Designing a minibinder for a nuclear transport factor 2 family protein

The target, a nuclear transport factor 2 family protein from a Chloroflexota bacterium: MSADDRLAIIEAIQRYSHAVDSRDAEAYTALFSIRGVFQVTSVAHPEPFMYAEGHDGILEWVRGTMDSWGDVQTRHNQSGTVFDELSADTARTRTMLLESRKWPDRPLPGLWTQGVYTDDWVREPDGWRITRRALHLDIPPRPGR

The starting binder, 63 residues long: KSKFYKAFTKHMSKEQQEKLKKFFKKELKEYKKENPDDDNEEYDGVEDSTLEDLVDIFGHSFL

A model of the two together, with the target as the first chain:
Amino acid sequence: MSADDRLAIIEAIQRYSHAVDSRDAEAYTALFSIRGVFQVTSVAHPEPFMYAEGHDGILEWVRGTMDSWGDVQTRHNQSGTVFDELSADTARTRTMLLESRKWPDRPLPGLWTQGVYTDDWVREPDGWRITRRALHLDIPPRPGR
Amino acid sequence: KSKFYKAFTKHMSKEQQEKLKKFFKKELKEYKKENPDDDNEEYDGVEDSTLEDLVDIFGHSFL
């Protein structure tokens, strides 16, 4: 296992935030393997209450989510990535999320939510891809945007 | 039905959709109780809300 593999996975994690926060739905989707999964749980709902599967499902869902945000500027701050597993062709990571938002009609940003991403990865010929990103929120989902 | 709602529910069974509706109704009731000054009219009539209404209300929360 090389330091290059760890760095590539850490960079892909950061590219996720940049894709979301710049509304690049195609760059977001490309981080997932073709049959990749995104799912969400929370302290209020420990079973998944959101699940998107495959590039078509992920792309349709993320475009709708980004459209819903309109001119709100999100910042998905990811930090503290640890590797619970790393082999020649698979990995598992945990990364903390702190999300803030800047609303166009307010002078200052505010905290929106927080949680942990638990990610499963596979090495493909052209890079590492997410096979499952599981977001566990520390609070229930909030209404609004 | 909107593209967002279709994408949000694409892989959900009928049972999963009913479970999600109950969850969002509960969360909206708790939110209104804790935030009485937030009088957004979209939050009125929780008992009659469809899942699509609730996805419009909550679907902006996460990626």

The site on the target includes a pocket lined by Val20, Trp61, Trp69 and Tyr117, a strand running through Phe49, Met50 and Tyr51, and a proline-rich loop from Pro140 to Gly144. The binder's first helix lies against the target helix bearing Glu60 and Thr65, its second and third helices meet the proline-rich loop, and its tail, His60 to Leu63, reaches into the pocket. All structures here are computed, so every effect on binding is a prediction rather than a measurement.

1. F4L+F58A+F62L is predicted to weaken binding greatly relative to the start. In the starting binder, Phe4 rests on target Gly64 and Thr65, Phe58 covers the proline-rich loop, and Phe62 sits among target Val40, Phe49, Met50, Trp61 and Pro141. Without these three rings, the binder cannot be placed reliably. Lost hydrophobic surface is a plausible cause, though no single change can be blamed. The start remains the working design.

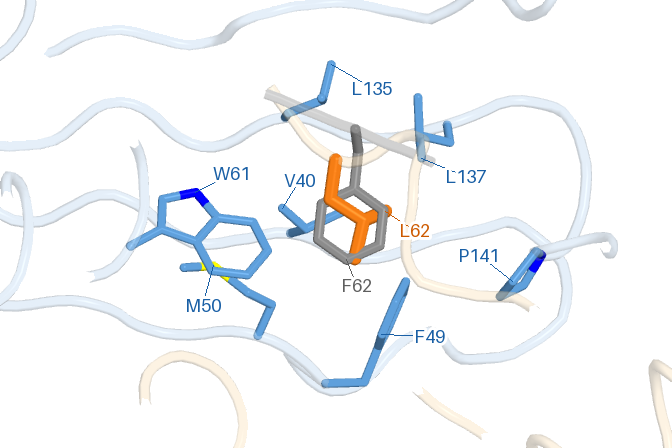
F62L near target Val40, Phe49, Met50 and Trp61, with the old side chain gray, the new one orange and target residues blue. The close-ups each come from a single predicted structure, whose polar contacts are dashed; some don't hold up in repeat predictions, and the text doesn't count them.

2. A7F+G59A is predicted to strengthen binding. In the binder's first helix, Ala7 reaches only target Glu60 and Trp61, whereas Phe7 also meets Tyr51, Ala52 and Gly57 and forms a backbone hydrogen bond with Tyr51. In the third helix, Gly59 grazes target Thr65, while Ala59 rests against target Trp61. The ring probably fills space between the target's strand and helix, and alanine may also steady its own helix. The changes share the credit, and both enter the working design.

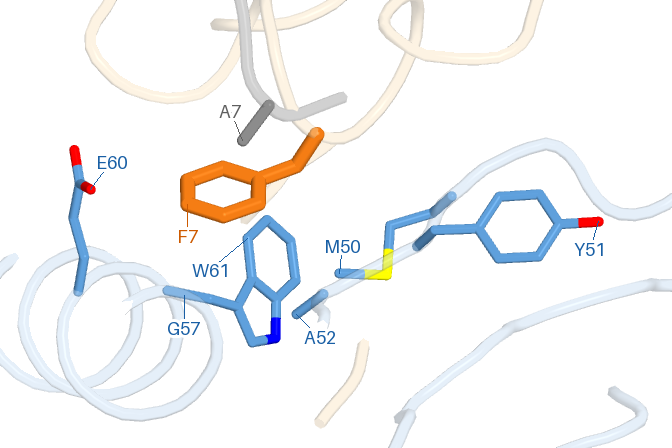
A7F near target Tyr51, Ala52, Gly57, Glu60 and Trp61, with the old binder overlaid on the new pose.

3. K32L+H60G is computed to be about neutral. Position 32, in the binder's second helix, has no lasting target contact as either residue. In the tail, Gly60 gives up the histidine's contacts with target Ser68 and Gly144 but keeps the backbone hydrogen bonds to target Trp69 and Arg101. This suggests that the backbone matters more here than the imidazole ring. Neither change is kept at this point.

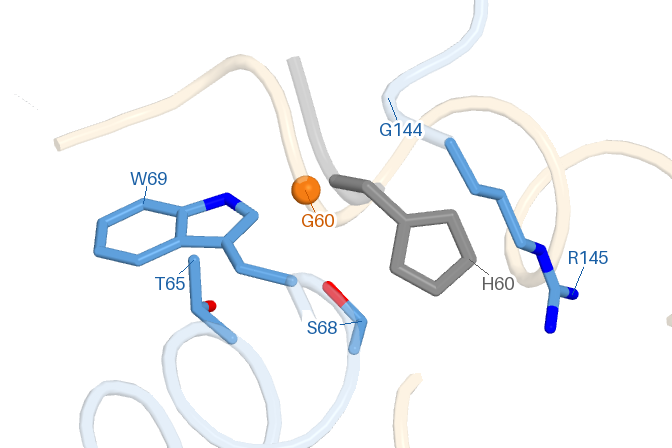
H60G beside target Ser68, Trp69 and Gly144.

4. M12K+I57L+L63A is expected to hurt. Binder Met12, in the loop after the first helix, touches target Phe49, and the charged lysine does not. In the third helix, Leu57 loses the backbone hydrogen bond that Ile57 makes with target Gly144. At the tail's end, Ala63 keeps its hydrogen bonds to target Tyr16 and Tyr117 but no longer reaches Val20, Tyr28, Val62 or Thr65 in the pocket. The binder also moves on the target, making these losses hard to separate.

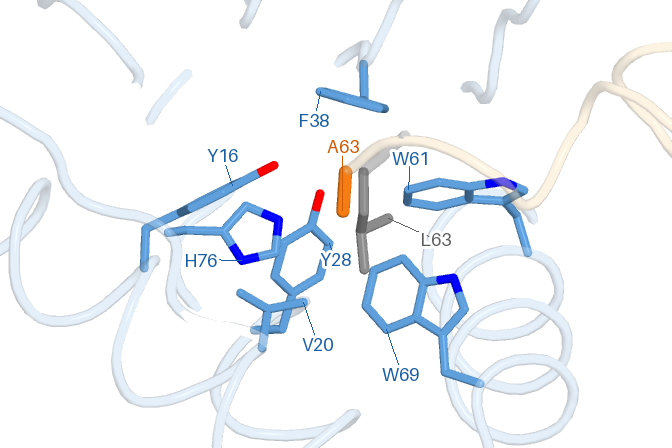
L63A among target Tyr16, Val20, Tyr28, Trp61 and Trp69.

5. L20Y+H60A is far inferior by the score. Binder Tyr20, in the second helix, keeps the leucine's contact with target Phe49 and adds target His45 and a hydrogen bond to the Pro48 backbone. Binder Ala60 retains the backbone bonds to target Trp69 and Arg101. These local contacts do not explain the drop. The cost may lie in the first helix, where Phe4 leaves target Gly64 and Thr65, and Lys6 loses its salt bridge to target Glu60.

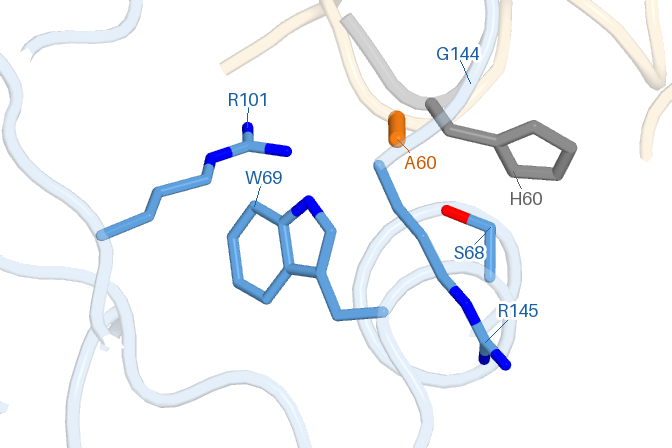
H60A beside target Ser68, Trp69, Arg101 and Arg145.

6. M12K+L63A is predicted to diminish binding. As in design 4, binder Lys12 lets go of target Phe49, binder Ala63 fills less of the pocket than leucine, and the binder settles in a different position. I57L is therefore not needed for this kind of setback, but the comparison cannot tell which of the other two changes is responsible.

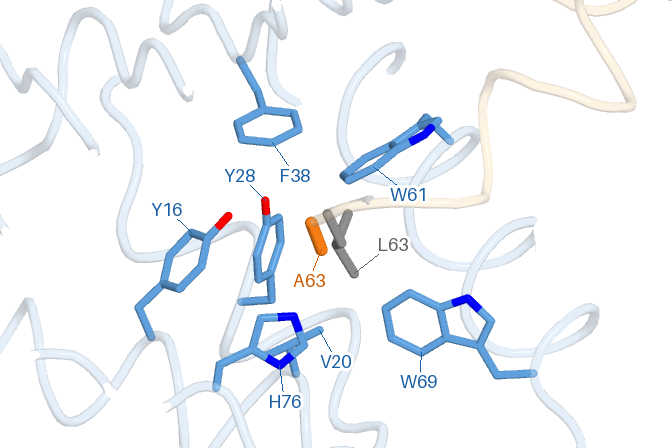
L63A with target Val20, Tyr28, Phe38, Trp61 and Trp69.

7. F4L+L63F is computed to be strongly unfavorable. Binder Leu4 still lies on target Gly64 and Thr65 but loses Trp61. Binder Phe63 keeps the leucine's pocket contacts and reaches target His76, yet its backbone no longer bonds to target Tyr16 and Tyr117. The bond between binder Phe7 and target Tyr51 also disappears. A bulkier terminal residue may seat the tail poorly, while the smaller one at position 4 may loosen the first helix.

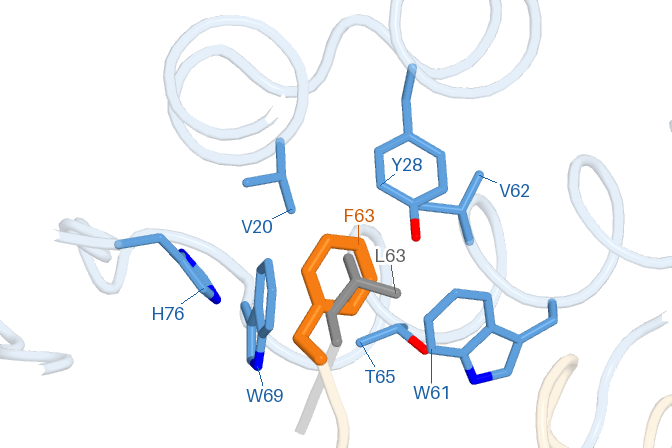
L63F among target Val20, Tyr28, Trp61, Trp69 and His76.

8. K6L+S61F+F62L is expected to hurt badly. Binder Leu6 has no charge to continue the salt bridge with target Glu60. In the tail, Phe61 gains nonpolar contacts, including target Leu137 and Ile139, but loses the serine's hydrogen bonds to target Trp112 and Arg142. Binder Leu62 falls short of target Leu137 and Pro141, which the phenylalanine reaches. The added hydrophobic contact apparently does not repay these combined losses.

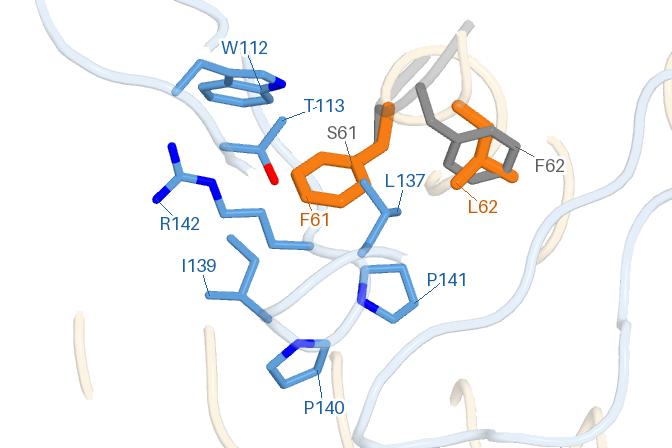
F62L and S61F near target Trp112, Leu137, Ile139, Pro141 and Arg142.

9. F23V+F58N is predicted to weaken binding sharply. Phe23, in the binder's second helix, spans target Ala44, His45 and Pro141, while valine only brushes Pro141. Binder Phe58 covers target Pro141 through Pro143, while asparagine meets just Pro143, and the binder as a whole is displaced. Aromatic faces stack well against proline rings, so removing both probably costs much of the hold on this loop.

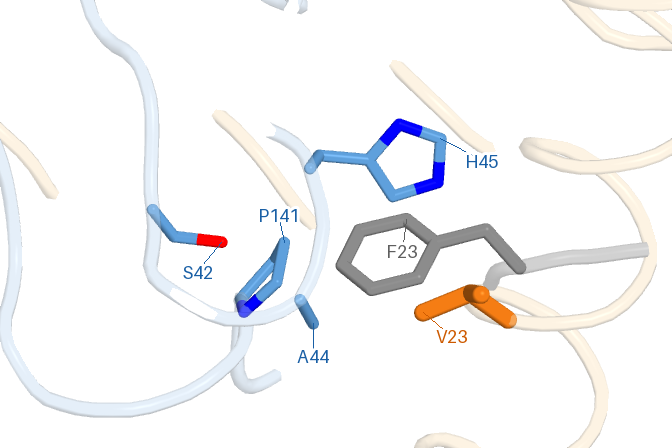
F23V near target Ser42, Ala44, His45 and Pro141.

10. Y43M+S61V is inferior by the score. At binder loop position 43, methionine touches target Pro143 as tyrosine does. Binder Val61 leans on target Trp112 but makes neither of the serine's hydrogen bonds, to Trp112 and to the target's Arg142 backbone. Its neighbor Phe62 also loses target Met50. Together with design 8, this hints that binder position 61 suits a small polar residue, although neither design isolates it.

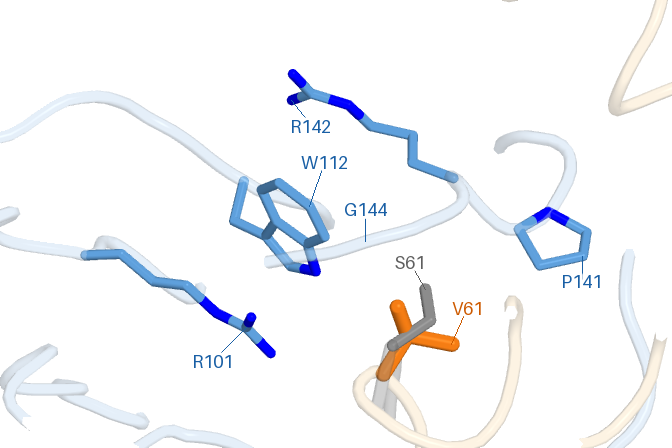
S61V beside target Trp112, Pro141 and Arg142.

11. M12Y+Y31I is computed to be highly unfavorable. In the working design, Met12 contacts target Phe49, and Tyr31, in the second helix, lies against target Pro143. The altered binder has no dependable modeled position, so there are no new contacts to read. Crowding at position 12 or the loss of a ring against the proline are both possible explanations.

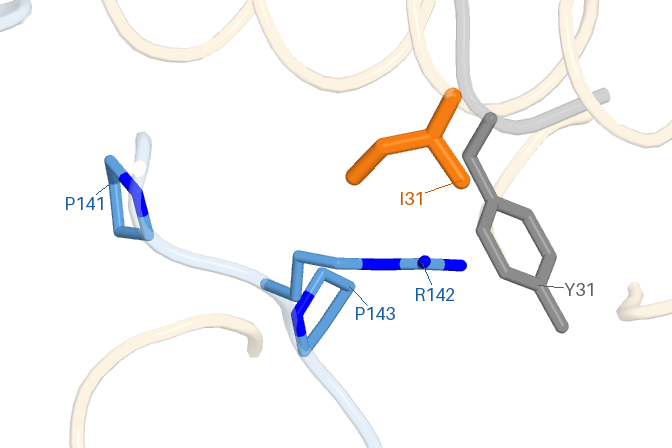
Y31I near target Pro141, Arg142 and Pro143.

12. Y31V+L63S is predicted to diminish binding greatly. Binder Val31 still reaches target Pro143. Binder Ser63 preserves the backbone bonds to target Tyr16 and Tyr117, but of the leucine's pocket partners it keeps only Trp61, and the first helix rearranges its contacts. Burying a hydroxyl in a largely nonpolar pocket may be costly, though the smaller side chain at position 31 could contribute too.

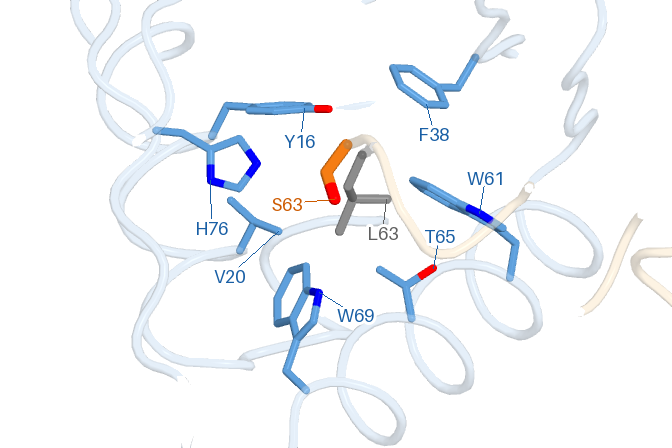
L63S among target Tyr16, Val20, Trp61 and Trp69.

13. F4Y+L20Y+F58M comes out far inferior by the score. The original binder residues all make nonpolar contacts: Phe4 with target Trp61, Gly64 and Thr65, Leu20 with target Phe49, and Phe58 with the proline-rich loop. No trustworthy arrangement emerges for the new complex, which leaves the cause open. The result does fit designs 1 and 9, where the ring at position 58 is also removed.

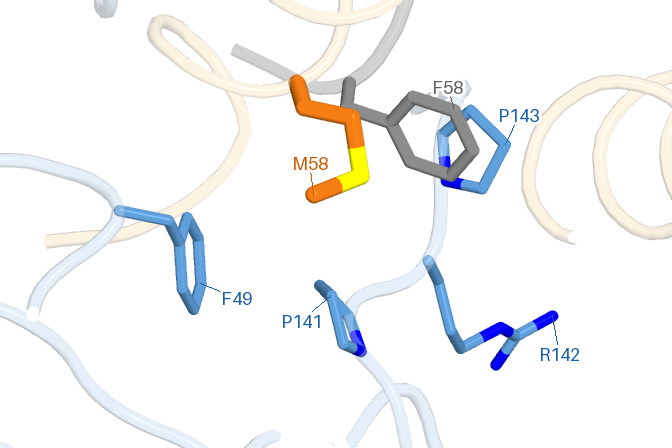
F58M near target Phe49, Pro141, Arg142 and Pro143.

14. F7Y+Y43L+F62L is expected to hurt. Binder Tyr7 keeps most of the phenylalanine's contacts and adds hydrogen bonds to target Glu60 and the Gly57 backbone. However, binder Leu43 only skims target Pro143, and binder Leu62 again loses target Leu137 and Pro141, despite a new backbone bond to target Trp61. Thinner packing around the proline-rich loop may outweigh the new bonds, which must compete with water.

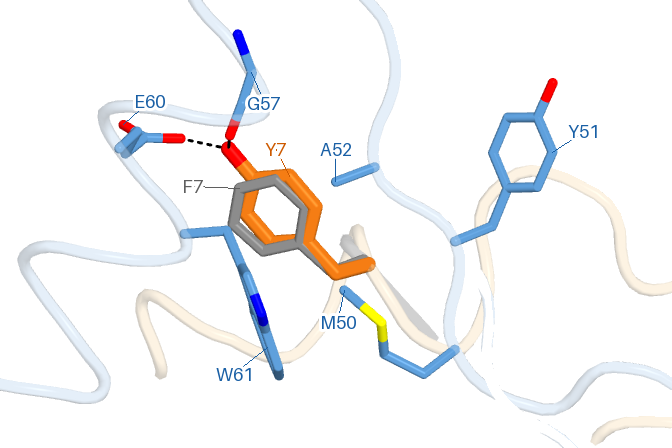
F7Y near target Tyr51, Ala52, Gly57, Glu60 and Trp61.

15. F8Y+A59M+H60R is predicted to weaken binding by a wide margin. In the first helix, Tyr8 adds hydrogen bonds to the backbone of target Phe49 and Met50 but loses Trp61. Binder Met59 also leaves target Trp61, meeting Met50 instead, and binder Arg60 lacks the backbone bond to target Arg101. Three larger side chains may be more than this region can hold, as the lost bond between binder Phe7 and target Tyr51 also suggests.

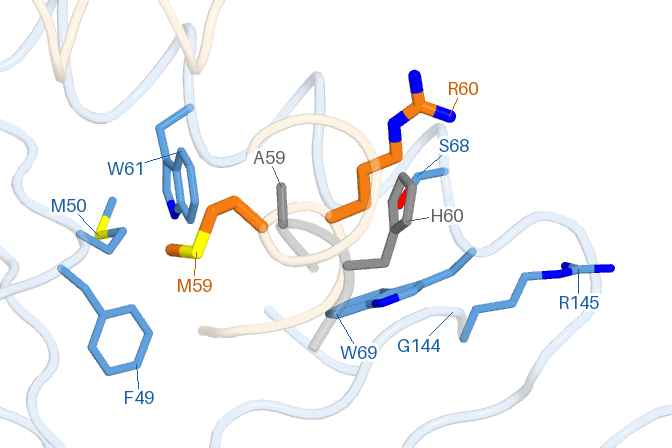
H60R and A59M near target Met50, Trp61, Ser68 and Trp69.

16. F4I+A59S is computed to be unfavorable. Binder Ile4 holds on to target Trp61 and Gly64 but not Thr65, and binder Ser59 makes only glancing contact with the tryptophan that alanine rests on. Both changes reduce packing against the same target helix. Both new residues are also generally poorer helix formers than alanine, but the effect of either alone is unknown.

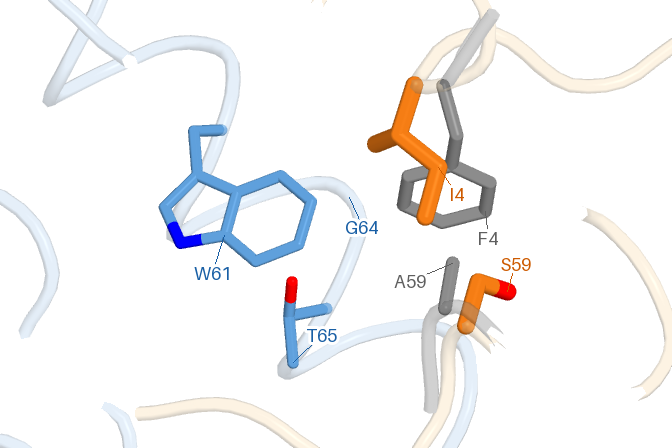
F4I and A59S beside target Trp61, Gly64 and Thr65.

17. K10Y+L63F is expected to hurt severely. In the binder's first loop, Tyr10 trades a salt bridge with target Glu53 for a hydrogen bond and a contact with target Tyr51. Binder Phe63 again reaches target His76, this time keeping the bond to Tyr117 while losing the one to Tyr16. Binder Ser61 also loses its bond to target Trp112. With design 7, this suggests that a terminal ring disturbs the tail's fit.

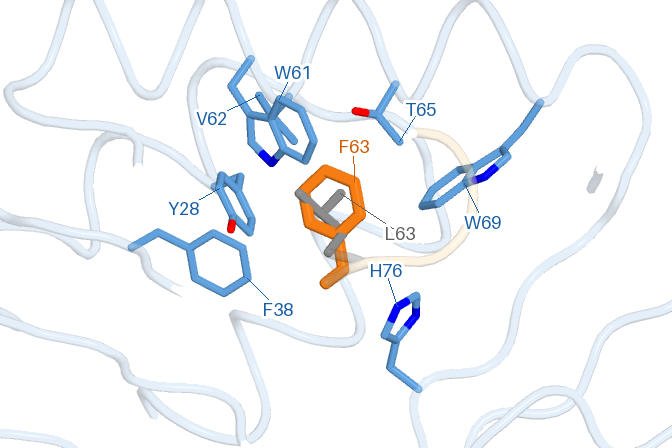
L63F among target Tyr28, Phe38, Trp61, Trp69 and His76.

18. I57L+H60G+L63A is predicted to boost binding. Binder Leu57 loses target Pro143 but keeps the backbone bond with Gly144, and binder Gly60 keeps those to target Trp69 and Arg101. Binder Ala63 retains only target Tyr16 and Trp69, while binder Ala59 gains a backbone bond to target Thr65. With so much packing lost, the contacts do not readily explain the gain. Glycine may let the tail settle around a smaller terminal residue, or M12K may be the real liability in designs 4 and 6. All three changes join the working design.

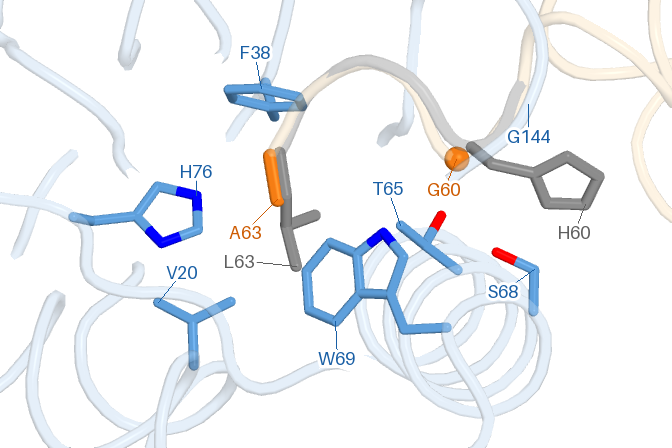
L63A and H60G near target Val20, Thr65, Ser68 and Trp69.

19. F4M+F58I+F62L is far inferior by the score to the new working design. It removes the same binder rings as design 1: Phe4 from the target helix, Phe58 from the proline-rich loop, and Phe62 from the patch around target Phe49 and Trp61. Once more, the binder cannot be positioned with confidence. Since all three replacements are hydrophobic, ring size or shape probably matters at one or more of these positions.

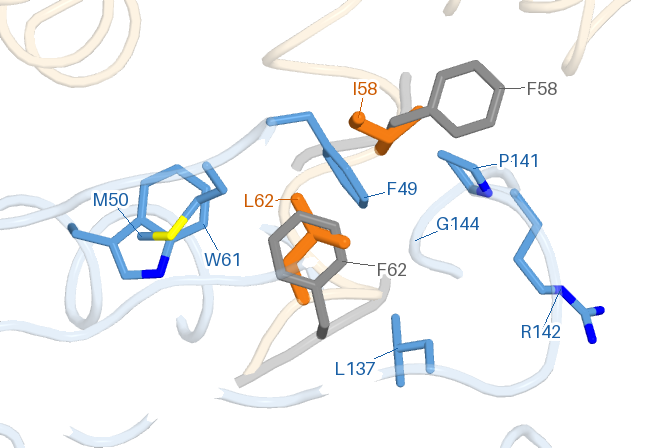
F62L and F58I near target Phe49, Met50, Trp61, Pro141 and Arg142.

The best overall is design 18, which carries A7F+I57L+G59A+H60G+L63A and is far superior to the start by the score, with a confidently predicted interface. Its sequence: KSKFYKFFTKHMSKEQQEKLKKFFKKELKEYKKENPDDDNEEYDGVEDSTLEDLVDLFAGSFA

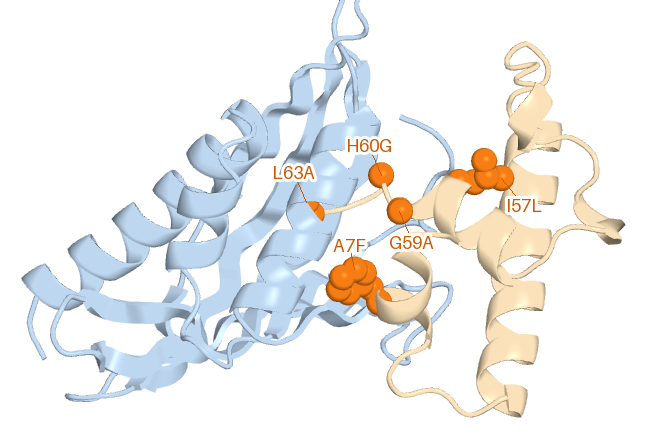
The whole final complex, with the target pale blue, the binder pale orange and side chains that differ from the start as orange spheres.

The predictions favor a binder that lays aromatic rings around the pocket. Binder Phe4, Phe7 and Phe8 surround target Trp61 and cover the neighboring strand, while binder Phe62 bridges that region and target Pro141. Binder Phe23, Tyr31, Tyr43 and Phe58 line the proline-rich loop. At the edge, binder Lys6 and Lys10 pair with target Glu60 and Glu53, and binder Met12 gives target Phe49 a nonpolar partner.

Toward the binder's C-terminus, the predictions favor small side chains and a backbone that can form hydrogen bonds: Ala59, Gly60, Ser61 and Ala63, with Phe62 as the one large anchor and Leu57 bonding to target Gly144. The terminal alanine is favored only in combination with I57L+H60G among the designs tried.

The predictions argue against trading the interface rings for smaller or aliphatic residues, and against binder sequences with lysine or tyrosine at 12, tyrosine at 20, a hydrophobic residue at 61, or phenylalanine or serine at 63. Every design combines several changes, so these preferences are inferences from patterns. Extra contacts alone are a poor guide here, and it is worth checking whether the first helix and the tail both stay seated.